# Editing a minibinder against a putative primase

The target is a putative primase from a viral metagenome, and the sequence here may be one domain of it. Its binding site is a surface of beta strands and neighbouring loops, mixing hydrophobic, aromatic and polar side chains.

Target sequence: MTIMSDYKSIEVQERLAGRYDLRLISRNKNEVLYKCKCPFHKADNGALTLAVMFISDFVHCYQCNYTSDLDTFFERVTAILYSKQTKGAKP

Starting binder, a helical design of 87 residues: SSEEIRRVIEGAIEIVRKKNKGEFSKEDEERMRRVVSALYDILDERVRPKSPELFIRGLILVAKLAASPDPIDEKEFRRDLEEVLGV

Backbone model:
């Protein structure tokens, strides 16, 4: 069974935001924008520099310039968390 | 229209000015949200069909406007935005 993600669903957005600690910036019919600390570089003072746009399917960190779609972002964040939690992780 | 695009550009620039001055109120946040929404609509309707690459560059500018806590170079931002929107 493939994982289906409806990023336009408010329920999906809120579930992902809770799971990955995203902060809501703006929600309207044209765009849903969250931000979080970028997991791909060390942010100054824990600044929330990574923007997540659920309607545009776009993720961007204005500080390290990481850019991707939502599927790629959530896959990579999950992989980072998993690799930190696993014992004897292999390359 | 070109006139609507220019108004949205000027709205975005005013947001940048307010952020750079440290004078960004709750009222300015509401204005920013309307400008961001309008920018997205223009990008999605007029830019994306012609150039997915310009659309991505435009989304980067929207991310800067909406999320950056740092000062934004106003002249550079305007130039980049005008280029993406074809003005």
């Amino acid at each position: 069974m493939t994982i289906m993600s409806d990023y336009k669903s408010i329920e999906v957005q809120e579930r992902l935001a809770g799971r990955y600690d995203l902060r809501l910036i703006s929600r309207n019919k044209n765009e849903v924008l969250y931000k979080c600390k970028c997991p791909f570089h060390k942010a100054d003072n824990g600044a929330l520099t990574l923007a997540v746009m659920f309607i545009s399917d776009f993720v961007h960190c204005y500080q390290c310039n990481y850019t991707s779609d939502l599927d790629t972002f959530f896959e990579r964040v999950t992989a980072i968390l998993y690799s930190k939690q696993t014992k004897g992780a292999k390359p | 229209s070109s006139e609507e695009i220019r108004r949205v550009i000027e709205g975005a620039i005013e947001i940048v000015r307010k952020k750079n001055k440290g004078e960004f109120s709750k009222e300015d946040e509401e204005r920013m949200r309307r400008v961001v929404s309008a920018l997205y609509d223009i990008l999605d309707e007029r830019v994306r069909p012609k150039s997915p690459e310009l659309f991505i560059r435009g989304l980067i500018l929207v991310a800067k406007l909406a999320a950056s806590p740092d000062p934004i170079d106003e002249k550079e931002f305007r130039r980049d935005l005008e280029e993406v929107l074809g003005v």

All structures here are computer models, and every effect on binding is predicted from them rather than measured. Each round edits the baseline, the best design so far. At the outset, binder helix 2 lies against target S26, N30, I55 and S56, helix 3 covers target M53, F58 and H60, and the following loop meets target Y62.

## Round 1: D70->Y

Is the D70->Y variant expected to out-bind the baseline?

Prediction: No, it falls short.

Binder D70, in the loop after helix 3, only grazes target Y62 and Q63. Tyrosine replaces its small, charged side chain with a bulky ring. The variant cannot be placed reliably on the target, so the cause is unclear.

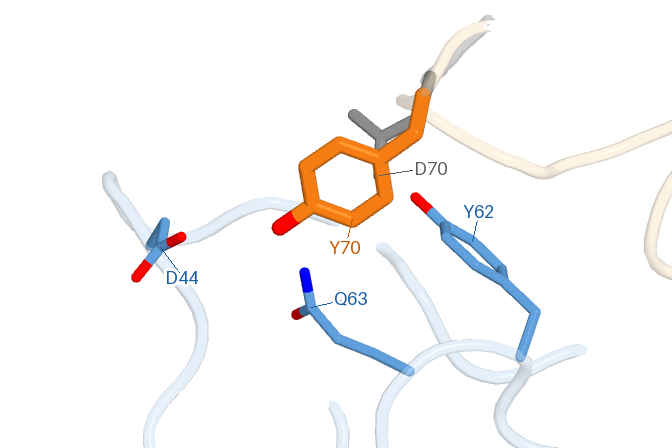
D70->Y near target Y62 and Q63, with the old side chain gray, the new one orange and target residues blue. These views use one predicted model apiece and draw its polar contacts as dashes; the discussion ignores those that don't recur across predictions.

## Round 2: V62->M

Does V62->M bring about stronger predicted binding than the baseline's?

Prediction: No, binding weakens.

Binder V62, on helix 3, rests against target M53. With methionine, no dependable binding arrangement emerges. A longer, more flexible chain may fit this spot less well than compact valine.

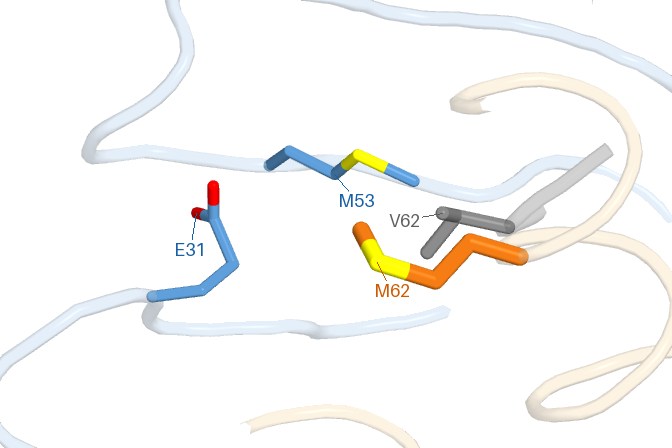
V62->M with target E31 and M53.

## Round 3: L59->F

Should the L59->F variant be expected to bind worse than the baseline?

Prediction: Yes, worse than the baseline.

On binder helix 3, L59 lies against target S56 and F58. Phenylalanine is also hydrophobic, but the modelled complex becomes uncertain, perhaps because a rigid ring cannot occupy leucine's space.

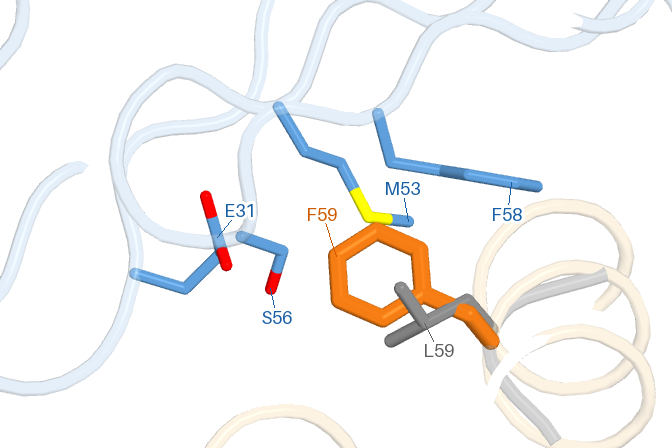
L59->F with target M53, S56 and F58, overlaid on the earlier design's pose.

## Round 4: D41->L + P69->K + D70->I

If the binder carried D41->L + P69->K + D70->I, would its modelled binding get stronger?

Prediction: No, it would weaken instead.

Binder D41, on helix 2, hydrogen-bonds to target N30, which a leucine side chain cannot do. In the binder's loop, P69 leans on target Y62 and D70 makes only glancing contact. The variant has no trustworthy placement, and no single edit can be blamed.

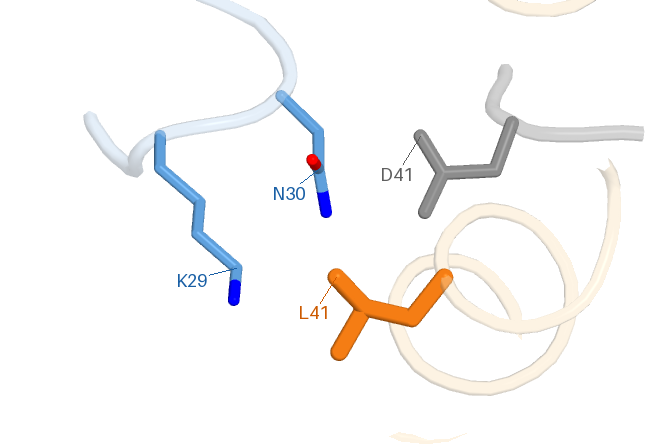
D41->L with target K29 and N30, overlaid on the earlier design's pose.

## Round 5: P69->R

Assuming the P69->R variant were built, would it be expected to beat the baseline?

Prediction: Probably not; it would fall short.

Binder P69 sets its ring against target Y62, a common pairing of proline with an aromatic side chain. Arginine leaves the binder's position in doubt, possibly because it both removes that fit and loosens the loop.

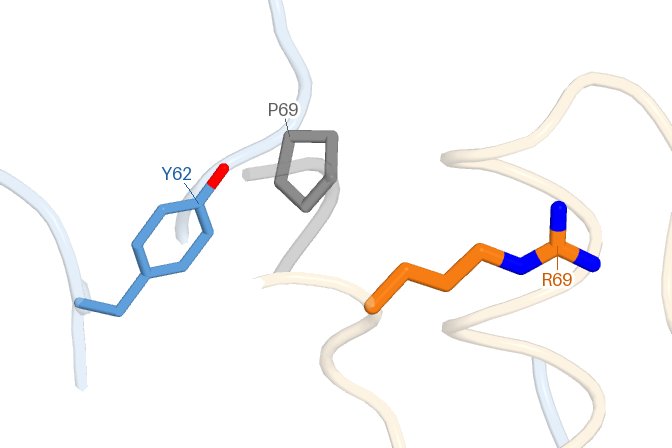
P69->R with target Y62, overlaid on the earlier design's pose.

## Round 6: S37->A

Can the S37->A variant out-bind the baseline in the model?

Prediction: No, it falls behind.

Binder S37, on helix 2, hydrogen-bonds to target N30. Alanine lacks the hydroxyl, and no convincing complex results, suggesting that this small polar group helps position the helix.

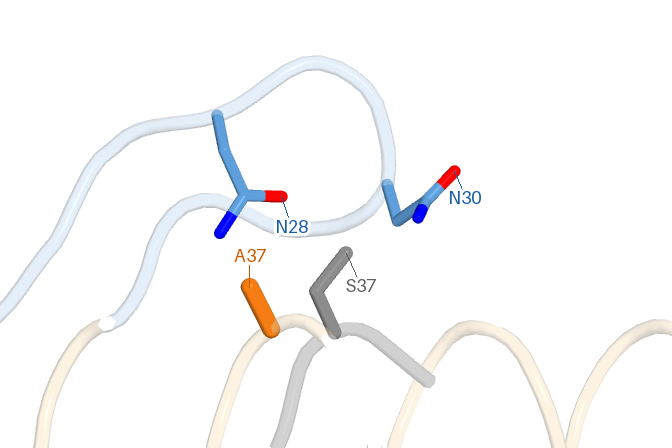
S37->A with target N28 and N30.

## Round 7: R33->E

Does R33->E strengthen computed binding relative to the baseline?

Prediction: No, binding weakens.

Binder R33 reaches from helix 2 to target S26. Glutamate shortens the side chain and reverses its charge. Either could matter, but the variant's placement is too uncertain to tell.

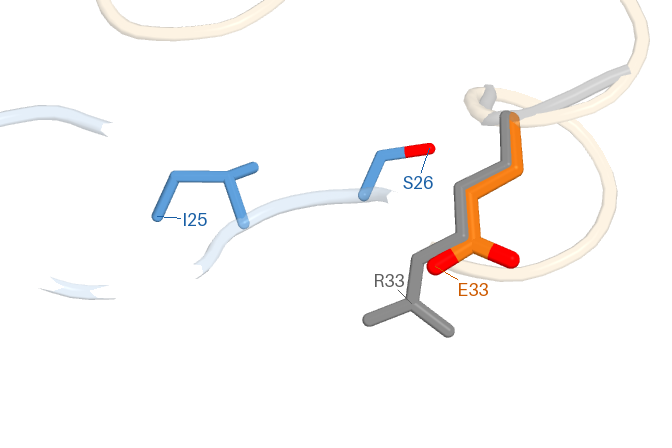
R33->E with target I25 and S26, overlaid on the earlier design's pose.

## Round 8: K26->E + Y40->L + I56->T

Is the K26->E + Y40->L + I56->T variant expected to bind worse than the baseline?

Prediction: No, it should bind far better.

On binder helix 2, Y40 touches target N30, I55 and S56, whereas L40 settles against E31 and L33 on a target strand. Binder position 26 has no steady contact before or after, and T56 on helix 3 keeps isoleucine's contact with target F58.

Elsewhere, binder D41 and the backbone of S37 gain hydrogen bonds to target N28, and binder D44 meets target N30. The smaller leucine may let helix 2 reseat, although no edit is tested alone. All three enter the baseline.

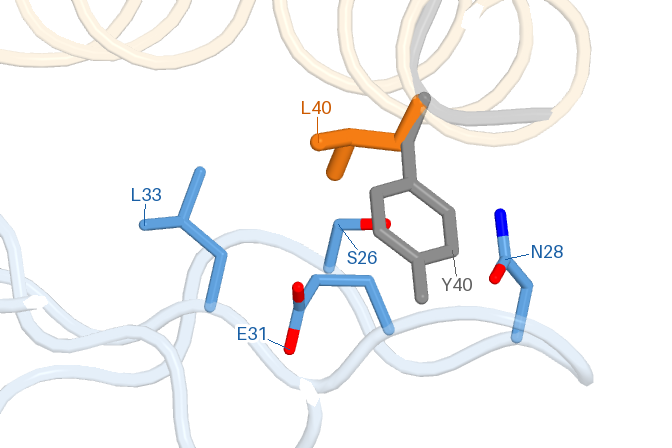
Y40->L with target N28, E31 and L33, the old binder overlaid on the new pose.

## Round 9: S68->A

If the binder carried S68->A, would its predicted binding get stronger?

Prediction: Yes, it would get stronger.

In the binder's loop, S68 touches and hydrogen-bonds to target Y62. A68 instead lies against target A47 and forms a backbone-to-backbone hydrogen bond with target L48. Losing the hydroxyl may free the loop to settle more favorably. The edit is carried forward.

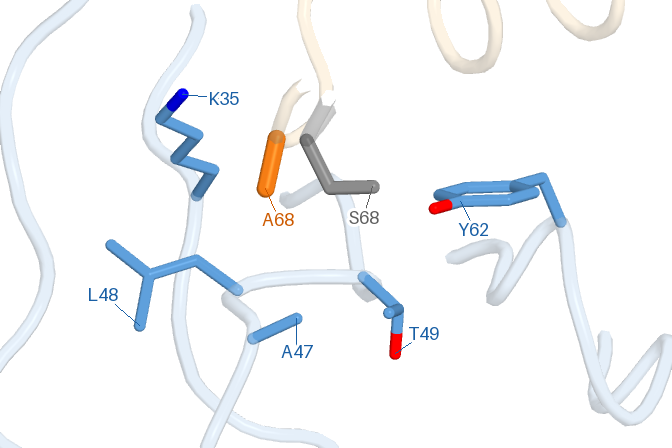
S68->A with target A47, L48 and Y62.

## Round 10: D44->H

Assuming the D44->H variant were built, would it be predicted to out-bind the baseline?

Prediction: Most likely, yes.

Binder D44, on helix 2, simply rests against target N30. Histidine touches target N30 and E31, and hydrogen-bonds to the N30 backbone, E31 and S56. Its ring can donate and accept hydrogen bonds, and probably suits acidic E31 better than another negative charge does.

Binder F55 also gains contact with target S56. Binder A68 trades target A47 and L48 for Y62, while binder D70 loses a hydrogen bond to that tyrosine. H44 joins the baseline.

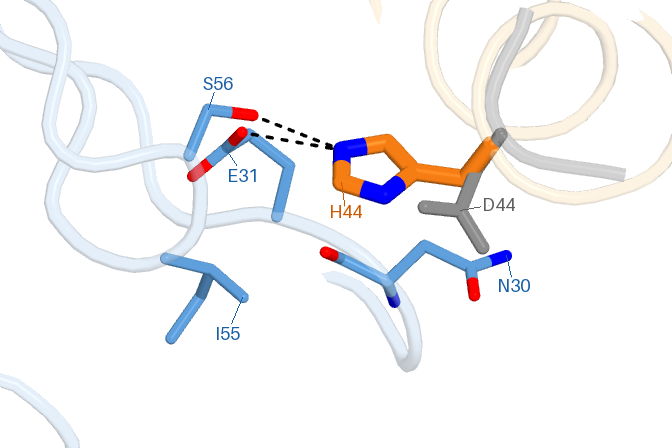
D44->H with target N30, E31 and S56.

## Round 11: A63->L

Can the A63->L variant out-bind the baseline in the model?

Prediction: No, it falls far short.

Binder A63, on helix 3, lightly brushes target A51, M53 and H60. Leucine presses on A51 and H60, and binder P69 gains contact with target T49. Despite the added contact, leucine may be too large to let the helix sit comfortably on the strands.

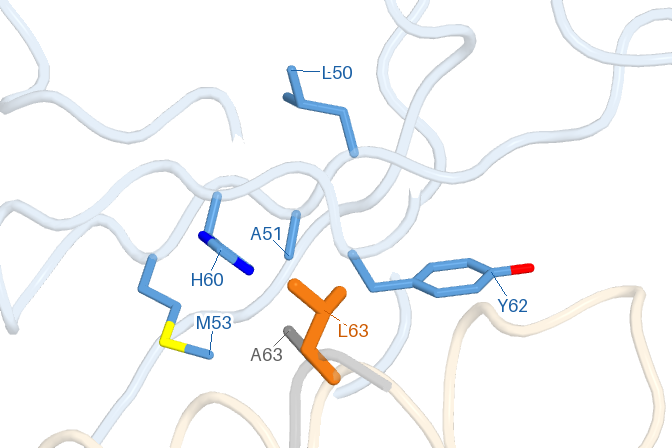
A63->L with target A51, M53 and H60.

## Round 12: A67->S

Does A67->S bring about stronger predicted binding?

Prediction: No; binding roughly matches the baseline.

At the end of binder helix 3, A67 contacts target T49 and Y62. Serine retains only the Y62 contact, but its similar size may explain why it is tolerated. Alanine stays.

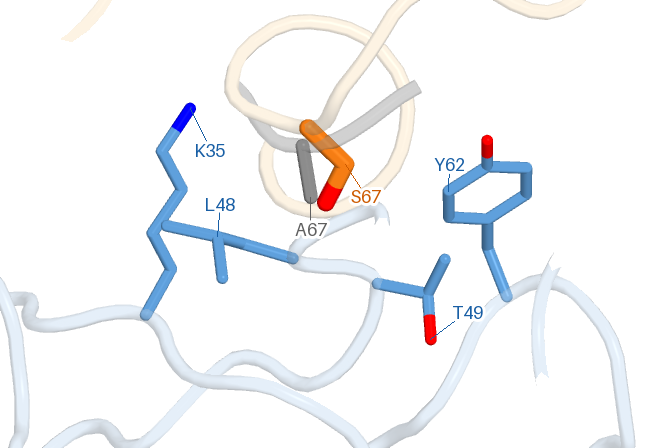
A67->S with target T49 and Y62.

## Round 13: R33->W

Should the R33->W variant be expected to bind worse than the baseline?

Prediction: Yes, far worse.

Binder R33 now lies against target I25. Tryptophan keeps that contact and adds a hydrogen bond to the I25 backbone, so the contacts do not explain the loss. Since glutamate also loses, arginine's flexible reach or positive charge may matter.

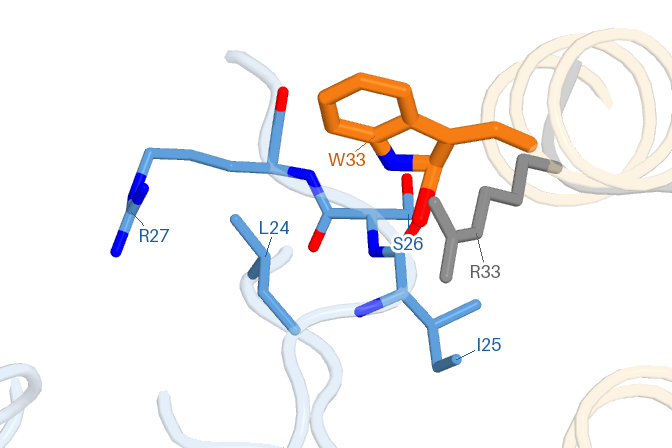
R33->W with target L24, I25, S26 and R27.

## Round 14: A63->V

If the binder carried A63->V, would its computed binding get stronger?

Prediction: No, it would stay about the same.

Like leucine at this helix 3 position, valine makes fuller contact with target A51 and H60 than alanine does. Its shorter side chain apparently fits the available room without adding a benefit. The baseline keeps A63.

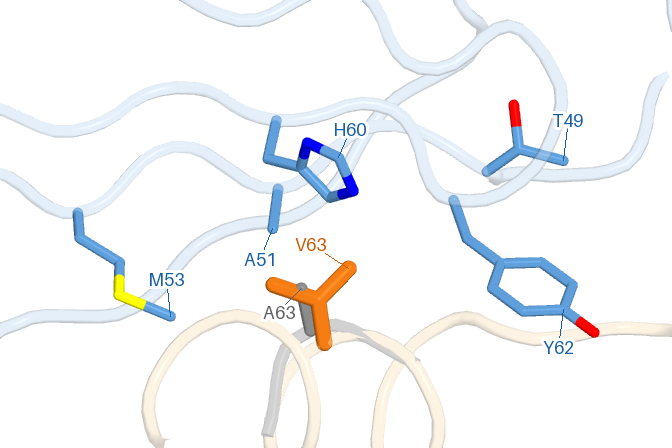
A63->V with target A51, M53 and H60.

## Round 15: D70->E

Assuming the D70->E variant were built, would it be expected to beat the baseline?

Prediction: Probably not; they would be about even.

Binder D70 hydrogen-bonds to target Q63. The longer glutamate preserves the charge and that bond, and also touches and hydrogen-bonds to target Y62. The cost of ordering a more flexible side chain may offset these gains. D70 remains.

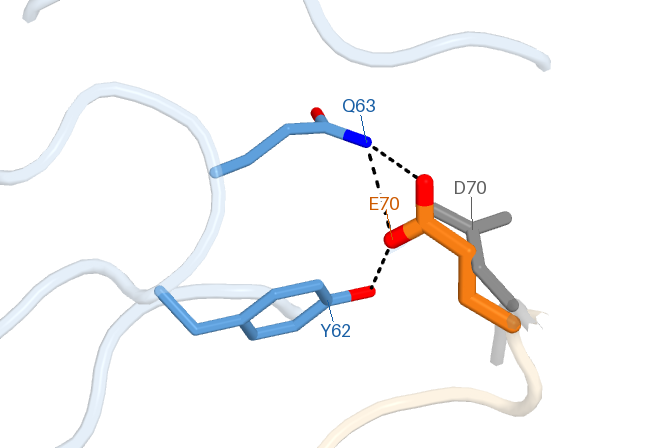
D70->E with target Y62 and Q63.

## Round 16: T56->W + L59->I + A66->Y

Is the T56->W + L59->I + A66->Y variant predicted to out-bind the baseline?

Prediction: No, it falls far short.

All three edits lie on binder helix 3. W56 adds target S56 to the existing F58 contact, and I59 touches target M53 and F58 as leucine does. Y66 keeps the backbone hydrogen bond to target K35 while spreading over I25, L33, K35 and A51.

Meanwhile, binder R33, F55 and I60 lose their contacts with target I25, S56 and F58, respectively. The large rings may displace the surrounding interface, but the edits' effects cannot be separated.

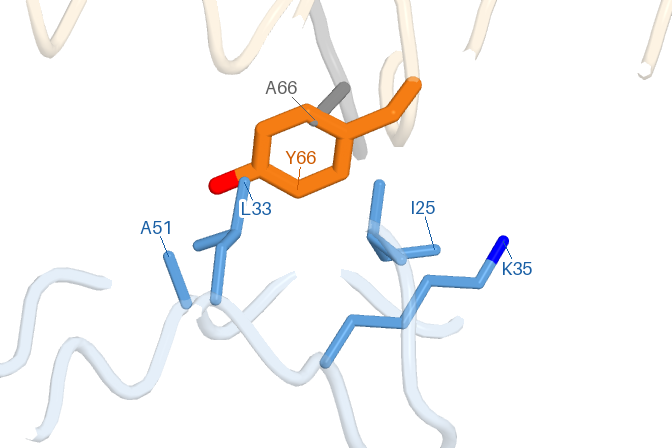
A66->Y with target I25, L33, K35 and A51.

## Round 17: E45->S

Does E45->S give stronger modelled binding than the baseline's?

Prediction: No; the two are about level.

Binder E45, on helix 2, forms a salt bridge with target K29 and a hydrogen bond with N30. Serine makes no lasting contact. Farther away, binder A68 moves from target Y62 back to A47 and L48, and binder D70 regains its bond to Y62. Those shifts may compensate, or the salt bridge may contribute little. The edit is not kept.

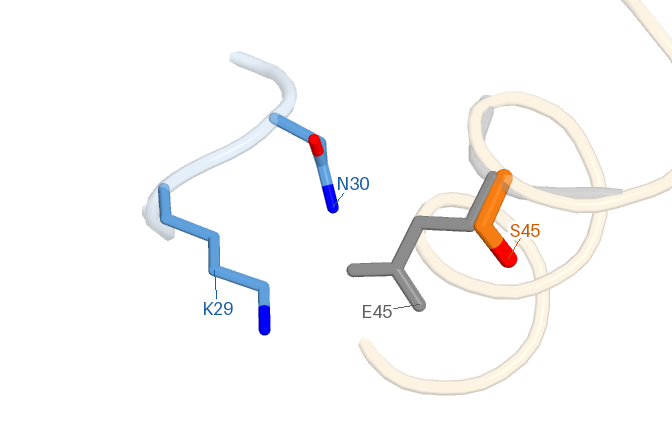
E45->S with target K29 and N30.

## Round 18: E45->L

Is the E45->L variant expected to bind worse than the baseline?

Prediction: No, about the same.

Leucine also gives up binder E45's polar bonds, and it only skims target N30. Ties with two such different replacements suggest that those bonds add little, perhaps because water competes for them. E45 stays.

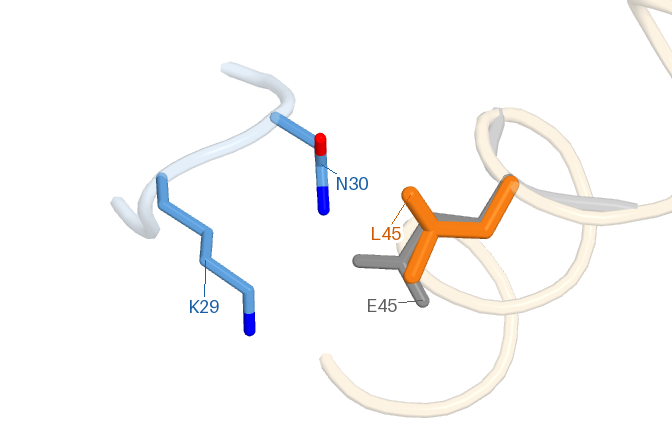
E45->L with target K29 and N30.

## The resulting design

The best design comes from round 10 and carries K26->E + Y40->L + D44->H + I56->T + S68->A. It is predicted to bind far better than the start, with a confidently modelled interface.

Final sequence: SSEEIRRVIEGAIEIVRKKNKGEFSEEDEERMRRVVSALLDILHERVRPKSPELFTRGLILVAKLAAAPDPIDEKEFRRDLEEVLGV

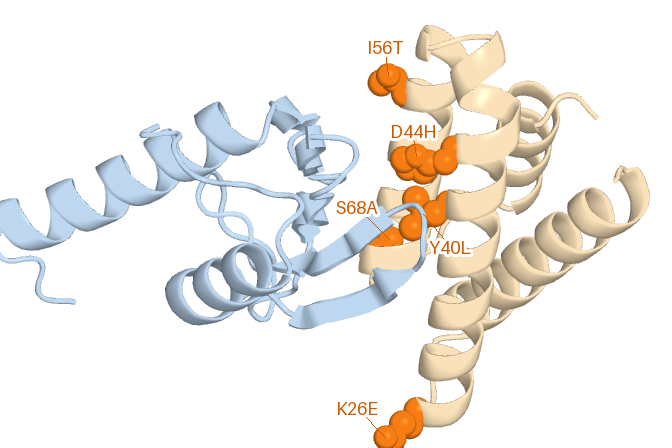
The whole final complex, with the target pale blue, the binder pale orange and side chains that differ from the start as orange spheres.

## What this target wants from a binder

On binder helix 2, the predictions favor hydrogen-bonding side chains facing target N28 to E31: S37, D41 and H44, the last supported by a gain on its own. Leucine at binder position 40 fits against target E31 and L33, though its evidence is shared with E26 and T56. Arginine is preferred to glutamate or tryptophan at binder position 33, while position 45 is tolerant.

On binder helix 3, they favor moderately sized hydrophobic residues, with L59 and I60 covering target M53, F58 and H60, and alanine or valine at binder position 63. In the following binder loop, they favor A68 and P69 against target Y62, with either acidic residue at position 70.

The main thing to avoid is extra bulk on helix 3: phenylalanine at 59 and methionine at 62 weaken predicted binding in the starting design, and leucine at 63 or the combination containing W56 and Y66 weakens it greatly in the best one. Added contact alone is a poor guide to predicted binding on this surface.